Fitting an antibody Fv to an Oligoflexus response regulator

The surface covered by this binder is one face of a helix, together with a neighbouring loop and the start of another helix. It mixes nonpolar side chains with glutamates and an arginine. The target is a response regulator from Oligoflexus, possibly just one domain of it. All structures and binding outcomes here come from computation rather than measurement.

Target sequence: MLNHPHKVVIVDDEEEVLEVIAEVVKRLFGDRVDVVAFSSSEETWEYVQHNEVRLVLSDLHLPRIHGLDLVRQIIGLNRGIQVVAITGDRSCSAAFECFMNGVHGYITKPATMQKIQDTVGQCLSHLDYWKRIIESMQEI

Starting Fv: VH: EVQLLESGGGLVQPGGSLRLSCAASGFTLSGKSLSWVRQAPGKGLEWVSAIIGGDAFIYYADSVKGRFTISRDNSKNTLYLQMNSLRAEDTAVYYCAKIRLGSFSFDFWGQGTLVTVSS VL: DIQMTQSPSSLSASVGDRVTITCRASQSINSYLNWYQQKPGKAPKLLIYAASSLQSGVPSRFSGSGSGTDFTLTISSLQPEDFATYYCQQALLPPFTFGQGTKVEIK

Backbone model:
Amino acid sequence: MLNHPHKVVIVDDEEEVLEVIAEVVKRLFGDRVDVVAFSSSEETWEYVQHNEVRLVLSDLHLPRIHGLDLVRQIIGLNRGIQVVAITGDRSCSAAFECFMNGVHGYITKPATMQKIQDTVGQCLSHLDYWKRIIESMQEI
Amino acid sequence: EVQLLESGGGLVQPGGSLRLSCAASGFTLSGKSLSWVRQAPGKGLEWVSAIIGGDAFIYYADSVKGRFTISRDNSKNTLYLQMNSLRAEDTAVYYCAKIRLGSFSFDFWGQGTLVTVSS
Amino acid sequence: DIQMTQSPSSLSASVGDRVTITCRASQSINSYLNWYQQKPGKAPKLLIYAASSLQSGVPSRFSGSGSGTDFTLTISSLQPEDFATYYCQQALLPPFTFGQGTKVEIK
């Protein structure tokens, strides 16, 4: 079913940036999350395919595989995975394309702690709500 | 060896502008976390601004928000603080400091540059 | 913003004394608290990070303790070179506010 703590995958090809984003998410959400960080699209895709992941925080500008293509692949799994973009791309066209592809949030860098807390927090609350619903319906 | 060297301080009239520079050596600035901290004469330390994880997060103290802009130029390995609409209370020694990830501790400091805002 | 309150504002002590400085956060910061030493005319120097971890090159007579809202810096046997002002700083998340400082004077 839906596991707790919630596994949150973060992908950004700049490793120190990745480490900071991962650390901020851990500090904001504490034991609600289990953060797993990847610096490549390929590792992210492999992990998401083979593990229970319901939330992905992704940069849009990744080498080899464009970040939006990775997002499309993840959403296309049809596993209820929420995707939030955290990106330096401030163009309206990138944001609108994310919206059209079912991306659940769009955070521009530099981010604020409040924006992370609000956007990612809503995603986690959505997972907590459905976890309660599903578990209340389970029989022995 | 990690070193930070501030420059660009000086005397300026209220309402004026200055740009402070912090030249980094012994590490590559790109992706790193740095802060500006100031100290008015005879007073304590006041945190001013930080750039954390390269361009991932930028923060300002309320006292400078809207007037100061932190930035960097990776090709020059230099951090900047653009200070606009300066006030007498901005008079201080301005330090540049490197932020260690994990603890967010300021483990390396420059020697500071003096900014005096006086009519 | 998280307010950091240090106590005392100043103290005088003799060489060899045990000195204790306290720092209180206005809300829990877990163990994300740093301590700095600043000598007159010099830049601050990191002493303790993550509440209790000793920075490389800092003498073992310095120690930190606490979590949540209440933190302590201890100098077990004060030395003449420890004449300085000490600052705590919250480091959970920005803004990275400092305490007002504690001046230690040696008799």

Binder residues carry HC for heavy chain or LC for light chain, and residues without a prefix belong to the target. Numbering is sequential along each chain, not by an antibody scheme.

At the start, HC F57 in CDR-H2 lies across V20, I21, V24, A111, M113 and I116. Nearby, the backbone of HC A56 hydrogen-bonds to that of A111, and HC I58 rests on P110. HC K32 forms a salt bridge with E16, while backbone groups in CDR-H3 and CDR-L3 hydrogen-bond to R27. Each mutant is made from, and compared with, the best design so far, the incumbent.

The first mutant pairs HC G31P in CDR-H1 with HC F104W in CDR-H3, and it is predicted to bind the target more tightly. The glycine only grazes E16 and V17, whereas the proline packs against E14. The phenylalanine rests on R27, but the tryptophan also reaches V24 and M113 and hydrogen-bonds to E23. The backbone of HC G102 gains a bond to E23 too, although HC Y59 loses its packing on M113. An indole offers both a broad face and an NH donor, which suits a site where nonpolar residues meet an acid. This mutant alone cannot divide the credit, and both replacements are carried forward.

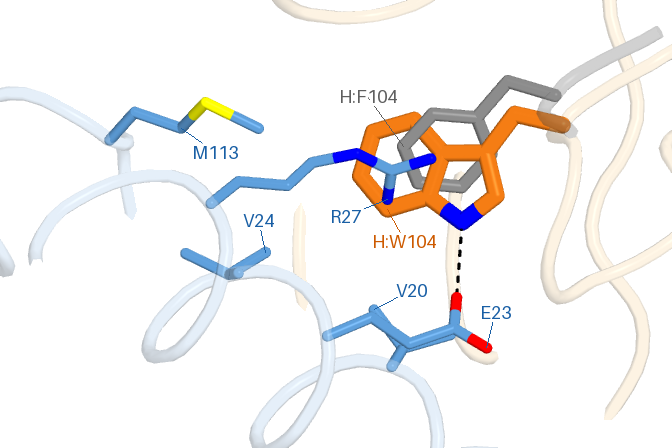
HC F104W beside target V20, E23, V24, R27 and M113, with the old side chain gray, the new one orange and the target's residues blue. These views use one predicted model apiece and draw its polar contacts as dashes; some don't hold up in repeat predictions, and the text doesn't count them.

After HC I52F in CDR-H2, predicted affinity improves. Both side chains pack on V20. Elsewhere HC Y59 returns to M113, and LC L92 loses side-chain packing on R27. The ring may cover the valine more fully, though the contacts do not establish this. The mutant becomes the incumbent.

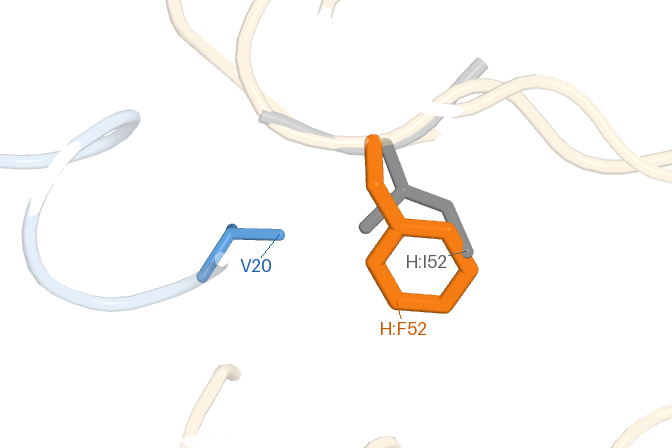
HC I52F beside target V20.

The binder with LC P94A in CDR-L3 is expected to match the incumbent. Proline packs on M113 and alanine hardly reaches it, while LC L92 regains R27. With other residues also covering M113, this contact seems dispensable. A tie leaves the incumbent in place.

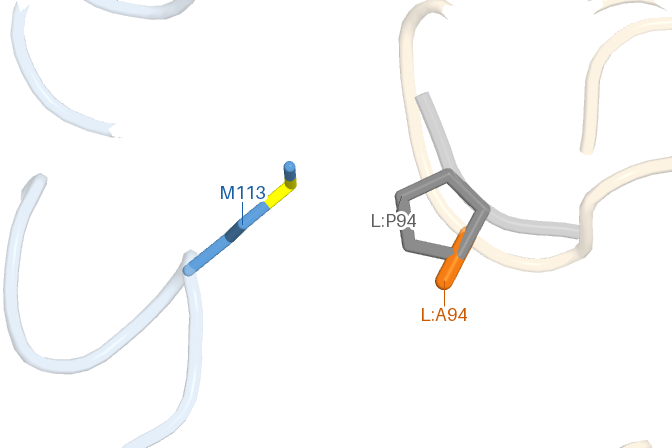
LC P94A beside target M113.

Our model estimates that HC P31S leaves binding about the same. In the incumbent the proline now lies against E16, which the serine only brushes. Neither that packing nor proline's rigidity appears to matter much here. The proline stays.

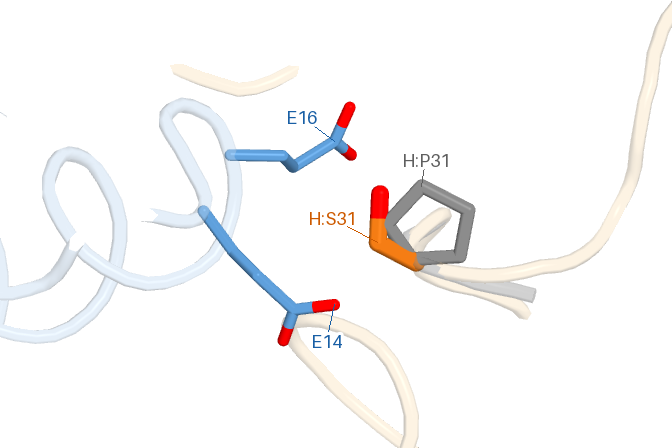
HC P31S beside target E14 and E16.

With HC A56G in CDR-H2 and HC W104F together, the binder is predicted to hold the target far more loosely. Glycine keeps the backbone bond to A111. Phenylalanine keeps R27 but gives up V24, M113 and the hydrogen bond to E23. The bond from HC G102 to E23 and the salt bridge from HC K32 to E16 also disappear, and new packing by LC L92 and LC L93 evidently fails to compensate. Neither replacement is kept.

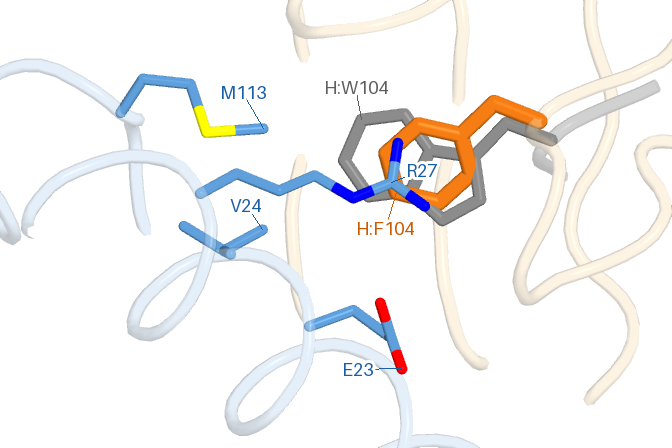
HC W104F, made together with HC A56G, beside target E23, V24, R27 and M113.

Predicted affinity after HC W104F alone is reduced. The smaller ring packs on E23 and R27, but it has no donor for the glutamate and misses V24 and M113. HC G102 again loses its bond to E23. This isolates the value of the tryptophan, which stays. The steeper drop in the preceding pair suggests an added cost from HC A56G, perhaps because glycine loosens the loop.

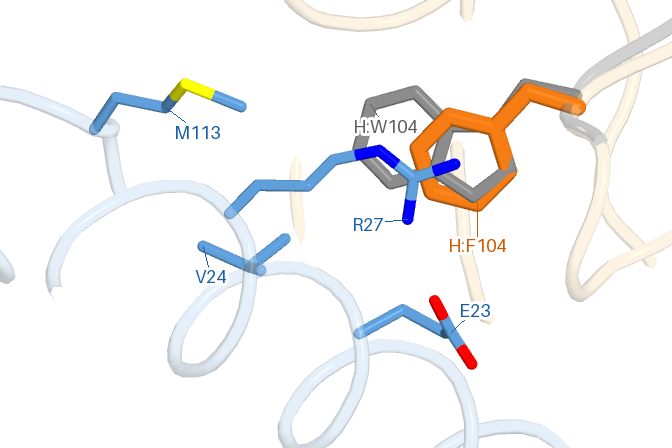
HC W104F beside target E23, V24, R27 and M113.

The binder carrying HC Y59N in CDR-H2 is computed to perform about as well as the incumbent. Asparagine nearly loses the contact that tyrosine makes with M113. Meanwhile HC I58 gains a backbone bond to A111 and LC L92 packs on R27, which may offset the loss. The incumbent stands.

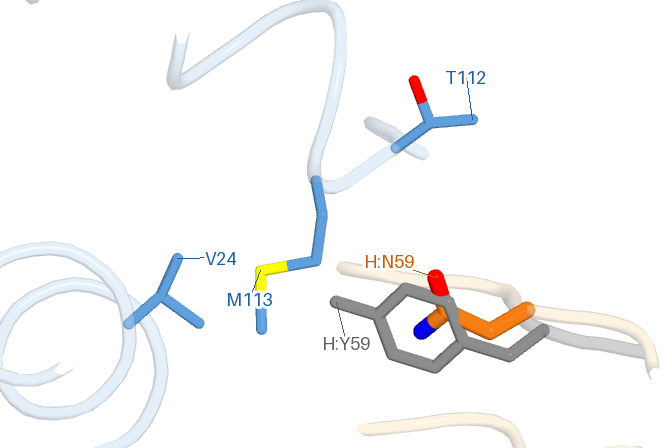
HC Y59N beside target V24, T112 and M113.

By our estimate, HC Y59F boosts binding. The ring packs on M113 with or without its hydroxyl, and LC L92 gains packing on R27. That gain also appears in mutants that tie or lose, so it is a poor explanation. Since tyrosine and asparagine both carry polar groups and fare alike, a plausible reading is that a wholly nonpolar ring suits the methionine best. This mutant is the new incumbent.

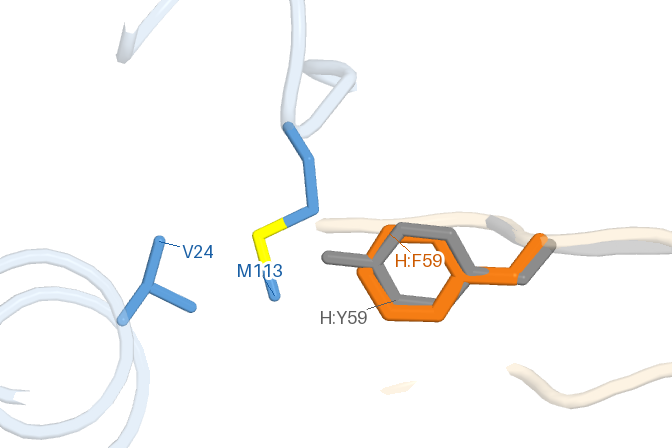
HC Y59F beside target V24 and M113.

For HC F52N, the prediction is looser binding. The short, polar asparagine scarcely meets V20, where the ring packs. HC L101 also leaves V20, and HC F57 loses a contact with T112. Phenylalanine now beats both isoleucine and asparagine here, which suggests that the valine is best under a broad nonpolar cover. The replacement is dropped.

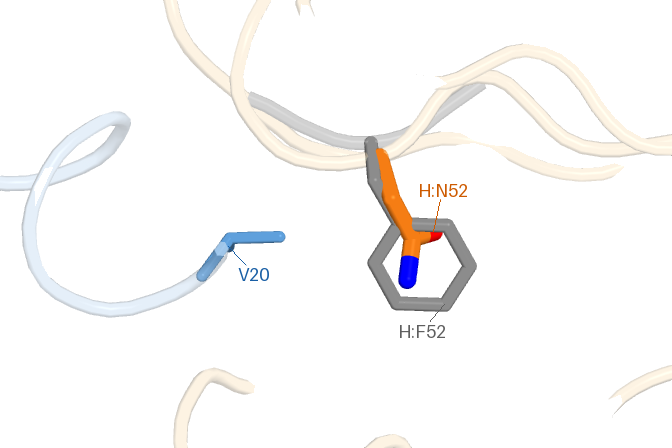
HC F52N beside target V20.

Modelled affinity falls after LC L92W in CDR-L3. Like leucine, tryptophan packs on R27 and hydrogen-bonds to it through the backbone. The changes lie elsewhere: HC L101 loses V20, HC F57 loses T112 and HC G102 loses its bond to E23, despite new packing on E16, I21 and R27. The bulky ring may shift how the whole Fv sits. Leucine is retained.

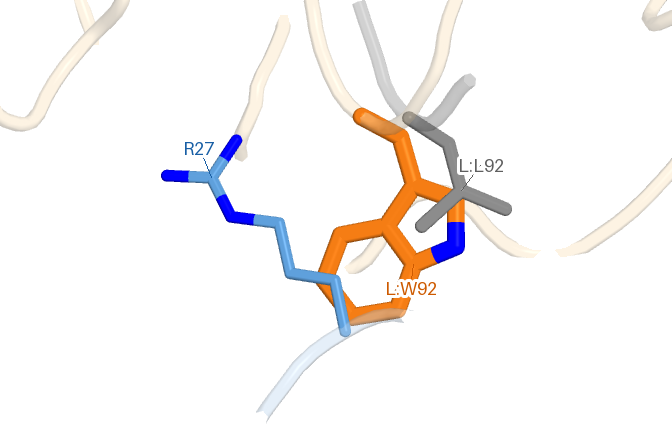
LC L92W beside target R27.

The binder with HC G102R and HC W104F, both in CDR-H3, is predicted to underperform the incumbent by a wide margin. Arginine makes a salt bridge with E19 and keeps the backbone bond to R27, but the backbone bond to E23 goes. Phenylalanine retains only R27, and LC P94 comes off M113. Removing the tryptophan is already unfavorable on its own, so the arginine's share is uncertain, but its salt bridge clearly does not rescue the pair. Both are discarded.

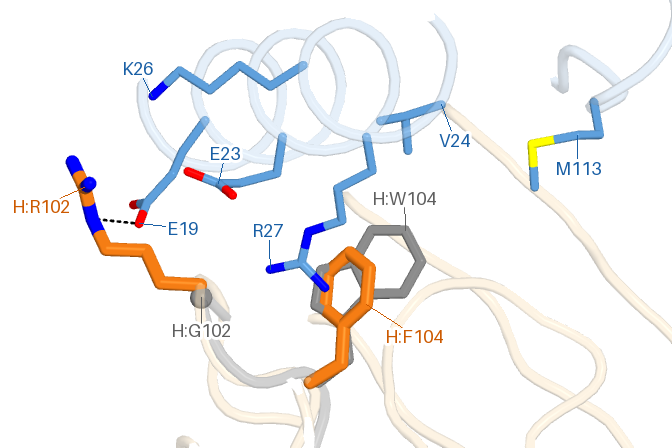
HC G102R and HC W104F beside target E19, E23, V24, K26, R27 and M113.

The model estimates that HC I58V in CDR-H2, combined with HC L101N in CDR-H3, diminishes binding. Valine keeps P110 and adds a backbone bond to A111. Leucine spans E16, E19 and V20, whereas asparagine holds only E19, by packing and a hydrogen bond. HC W104 also loses M113. Uncovering V20 is a likely cost, although the two replacements are not separated. The incumbent keeps its place.

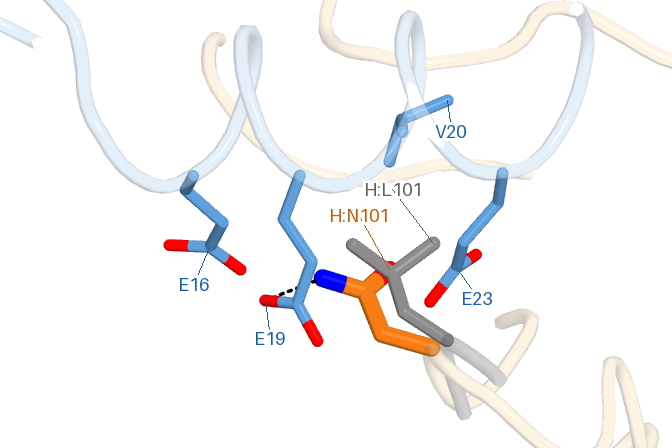
HC L101N, made together with HC I58V, beside target E16, E19, V20 and E23.

With HC L101Y, the binder is expected to grip the target far more loosely. Although larger than leucine, tyrosine packs only on E19, giving up E16 and V20. Both HC G102 and HC W104 lose their hydrogen bonds to E23. The ring probably fits badly and disturbs the rest of CDR-H3. As with asparagine, losing V20 accompanies weaker predicted binding, and leucine stays.

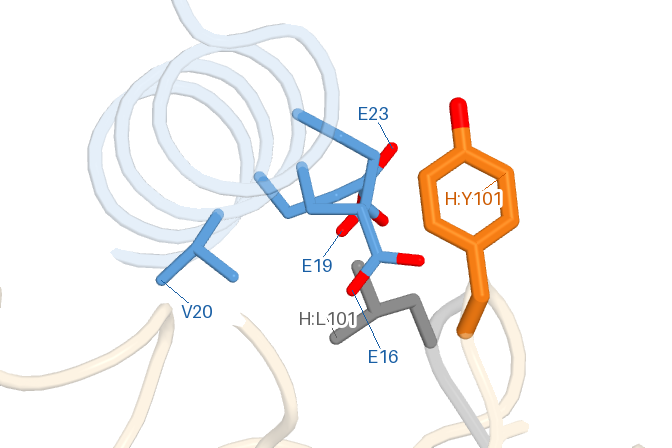
HC L101Y beside target E16, E19, V20 and E23.

Predicted affinity after LC Y32D in CDR-L1 is essentially unchanged. Tyrosine packs on R27, while aspartate forms a salt bridge with it and LC L92 loses its packing there. Charged groups must shed water to pair, so the trade may simply come out even. Tyrosine remains.

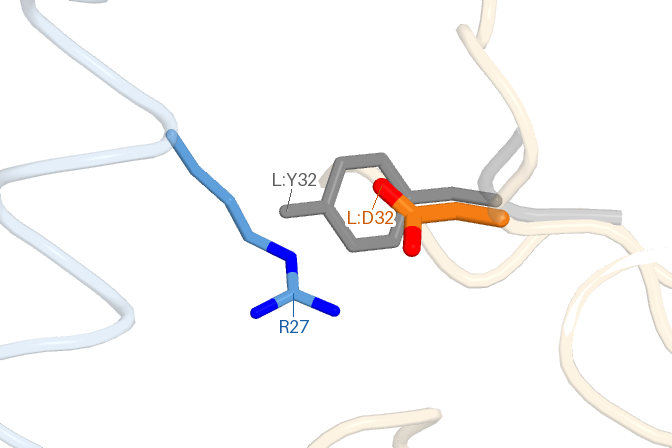
LC Y32D beside target R27.

The binder with HC G53L in CDR-H2 is predicted to fall far short of the incumbent. Glycine sits just at the edge of E16, V17 and V20, and leucine packs on all three. However, HC K32 loses its salt bridge with E16, HC P31 loses its packing there, and HC F57 leaves T112. The added side chain probably crowds a close approach to the helix and displaces useful contacts. Glycine is kept.

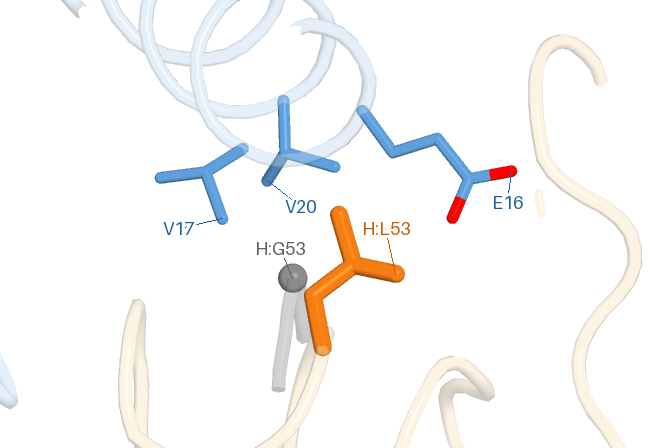
HC G53L beside target E16, V17 and V20.

The best design overall carries HC G31P, HC I52F, HC Y59F and HC F104W, with the light chain unchanged. It is predicted to bind far better than the starting Fv, and its interface is modelled with confidence.

Final Fv: VH: EVQLLESGGGLVQPGGSLRLSCAASGFTLSPKSLSWVRQAPGKGLEWVSAIFGGDAFIFYADSVKGRFTISRDNSKNTLYLQMNSLRAEDTAVYYCAKIRLGSWSFDFWGQGTLVTVSS VL: DIQMTQSPSSLSASVGDRVTITCRASQSINSYLNWYQQKPGKAPKLLIYAASSLQSGVPSRFSGSGSGTDFTLTISSLQPEDFATYYCQQALLPPFTFGQGTKVEIK

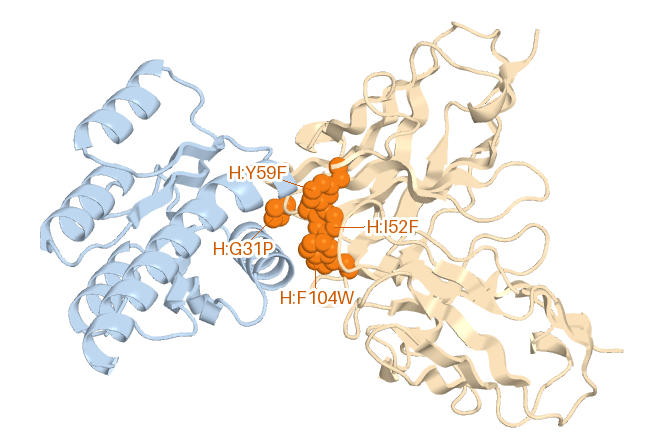
The whole final complex, with the target pale blue, the binder pale orange and the side chains that differ from the start as orange spheres.

For this target, the predictions favor nonpolar cover over the patch around V20, V24 and M113, with polar partners at its rim. They favor phenylalanine at HC 52 and leucine at HC 101 against V20, and phenylalanine at HC 59 against M113. At HC 104 they favor tryptophan, which spans the patch and hydrogen-bonds to E23. HC F57 at the centre, HC K32 at E16, and the backbone bonds from HC G102, LC A91 and LC L92 to R27 persist from the start, though their individual worth is untested.

There appears to be latitude at HC 31, LC 32 and LC 94. The predictions argue against bulk at HC 53 and LC 92, asparagine at HC 52, tyrosine at HC 101 and phenylalanine at HC 104, and less directly against glycine at HC 56. They do not favor a new salt bridge or hydrogen bond when it comes at the cost of covering V20 or bonding to E23.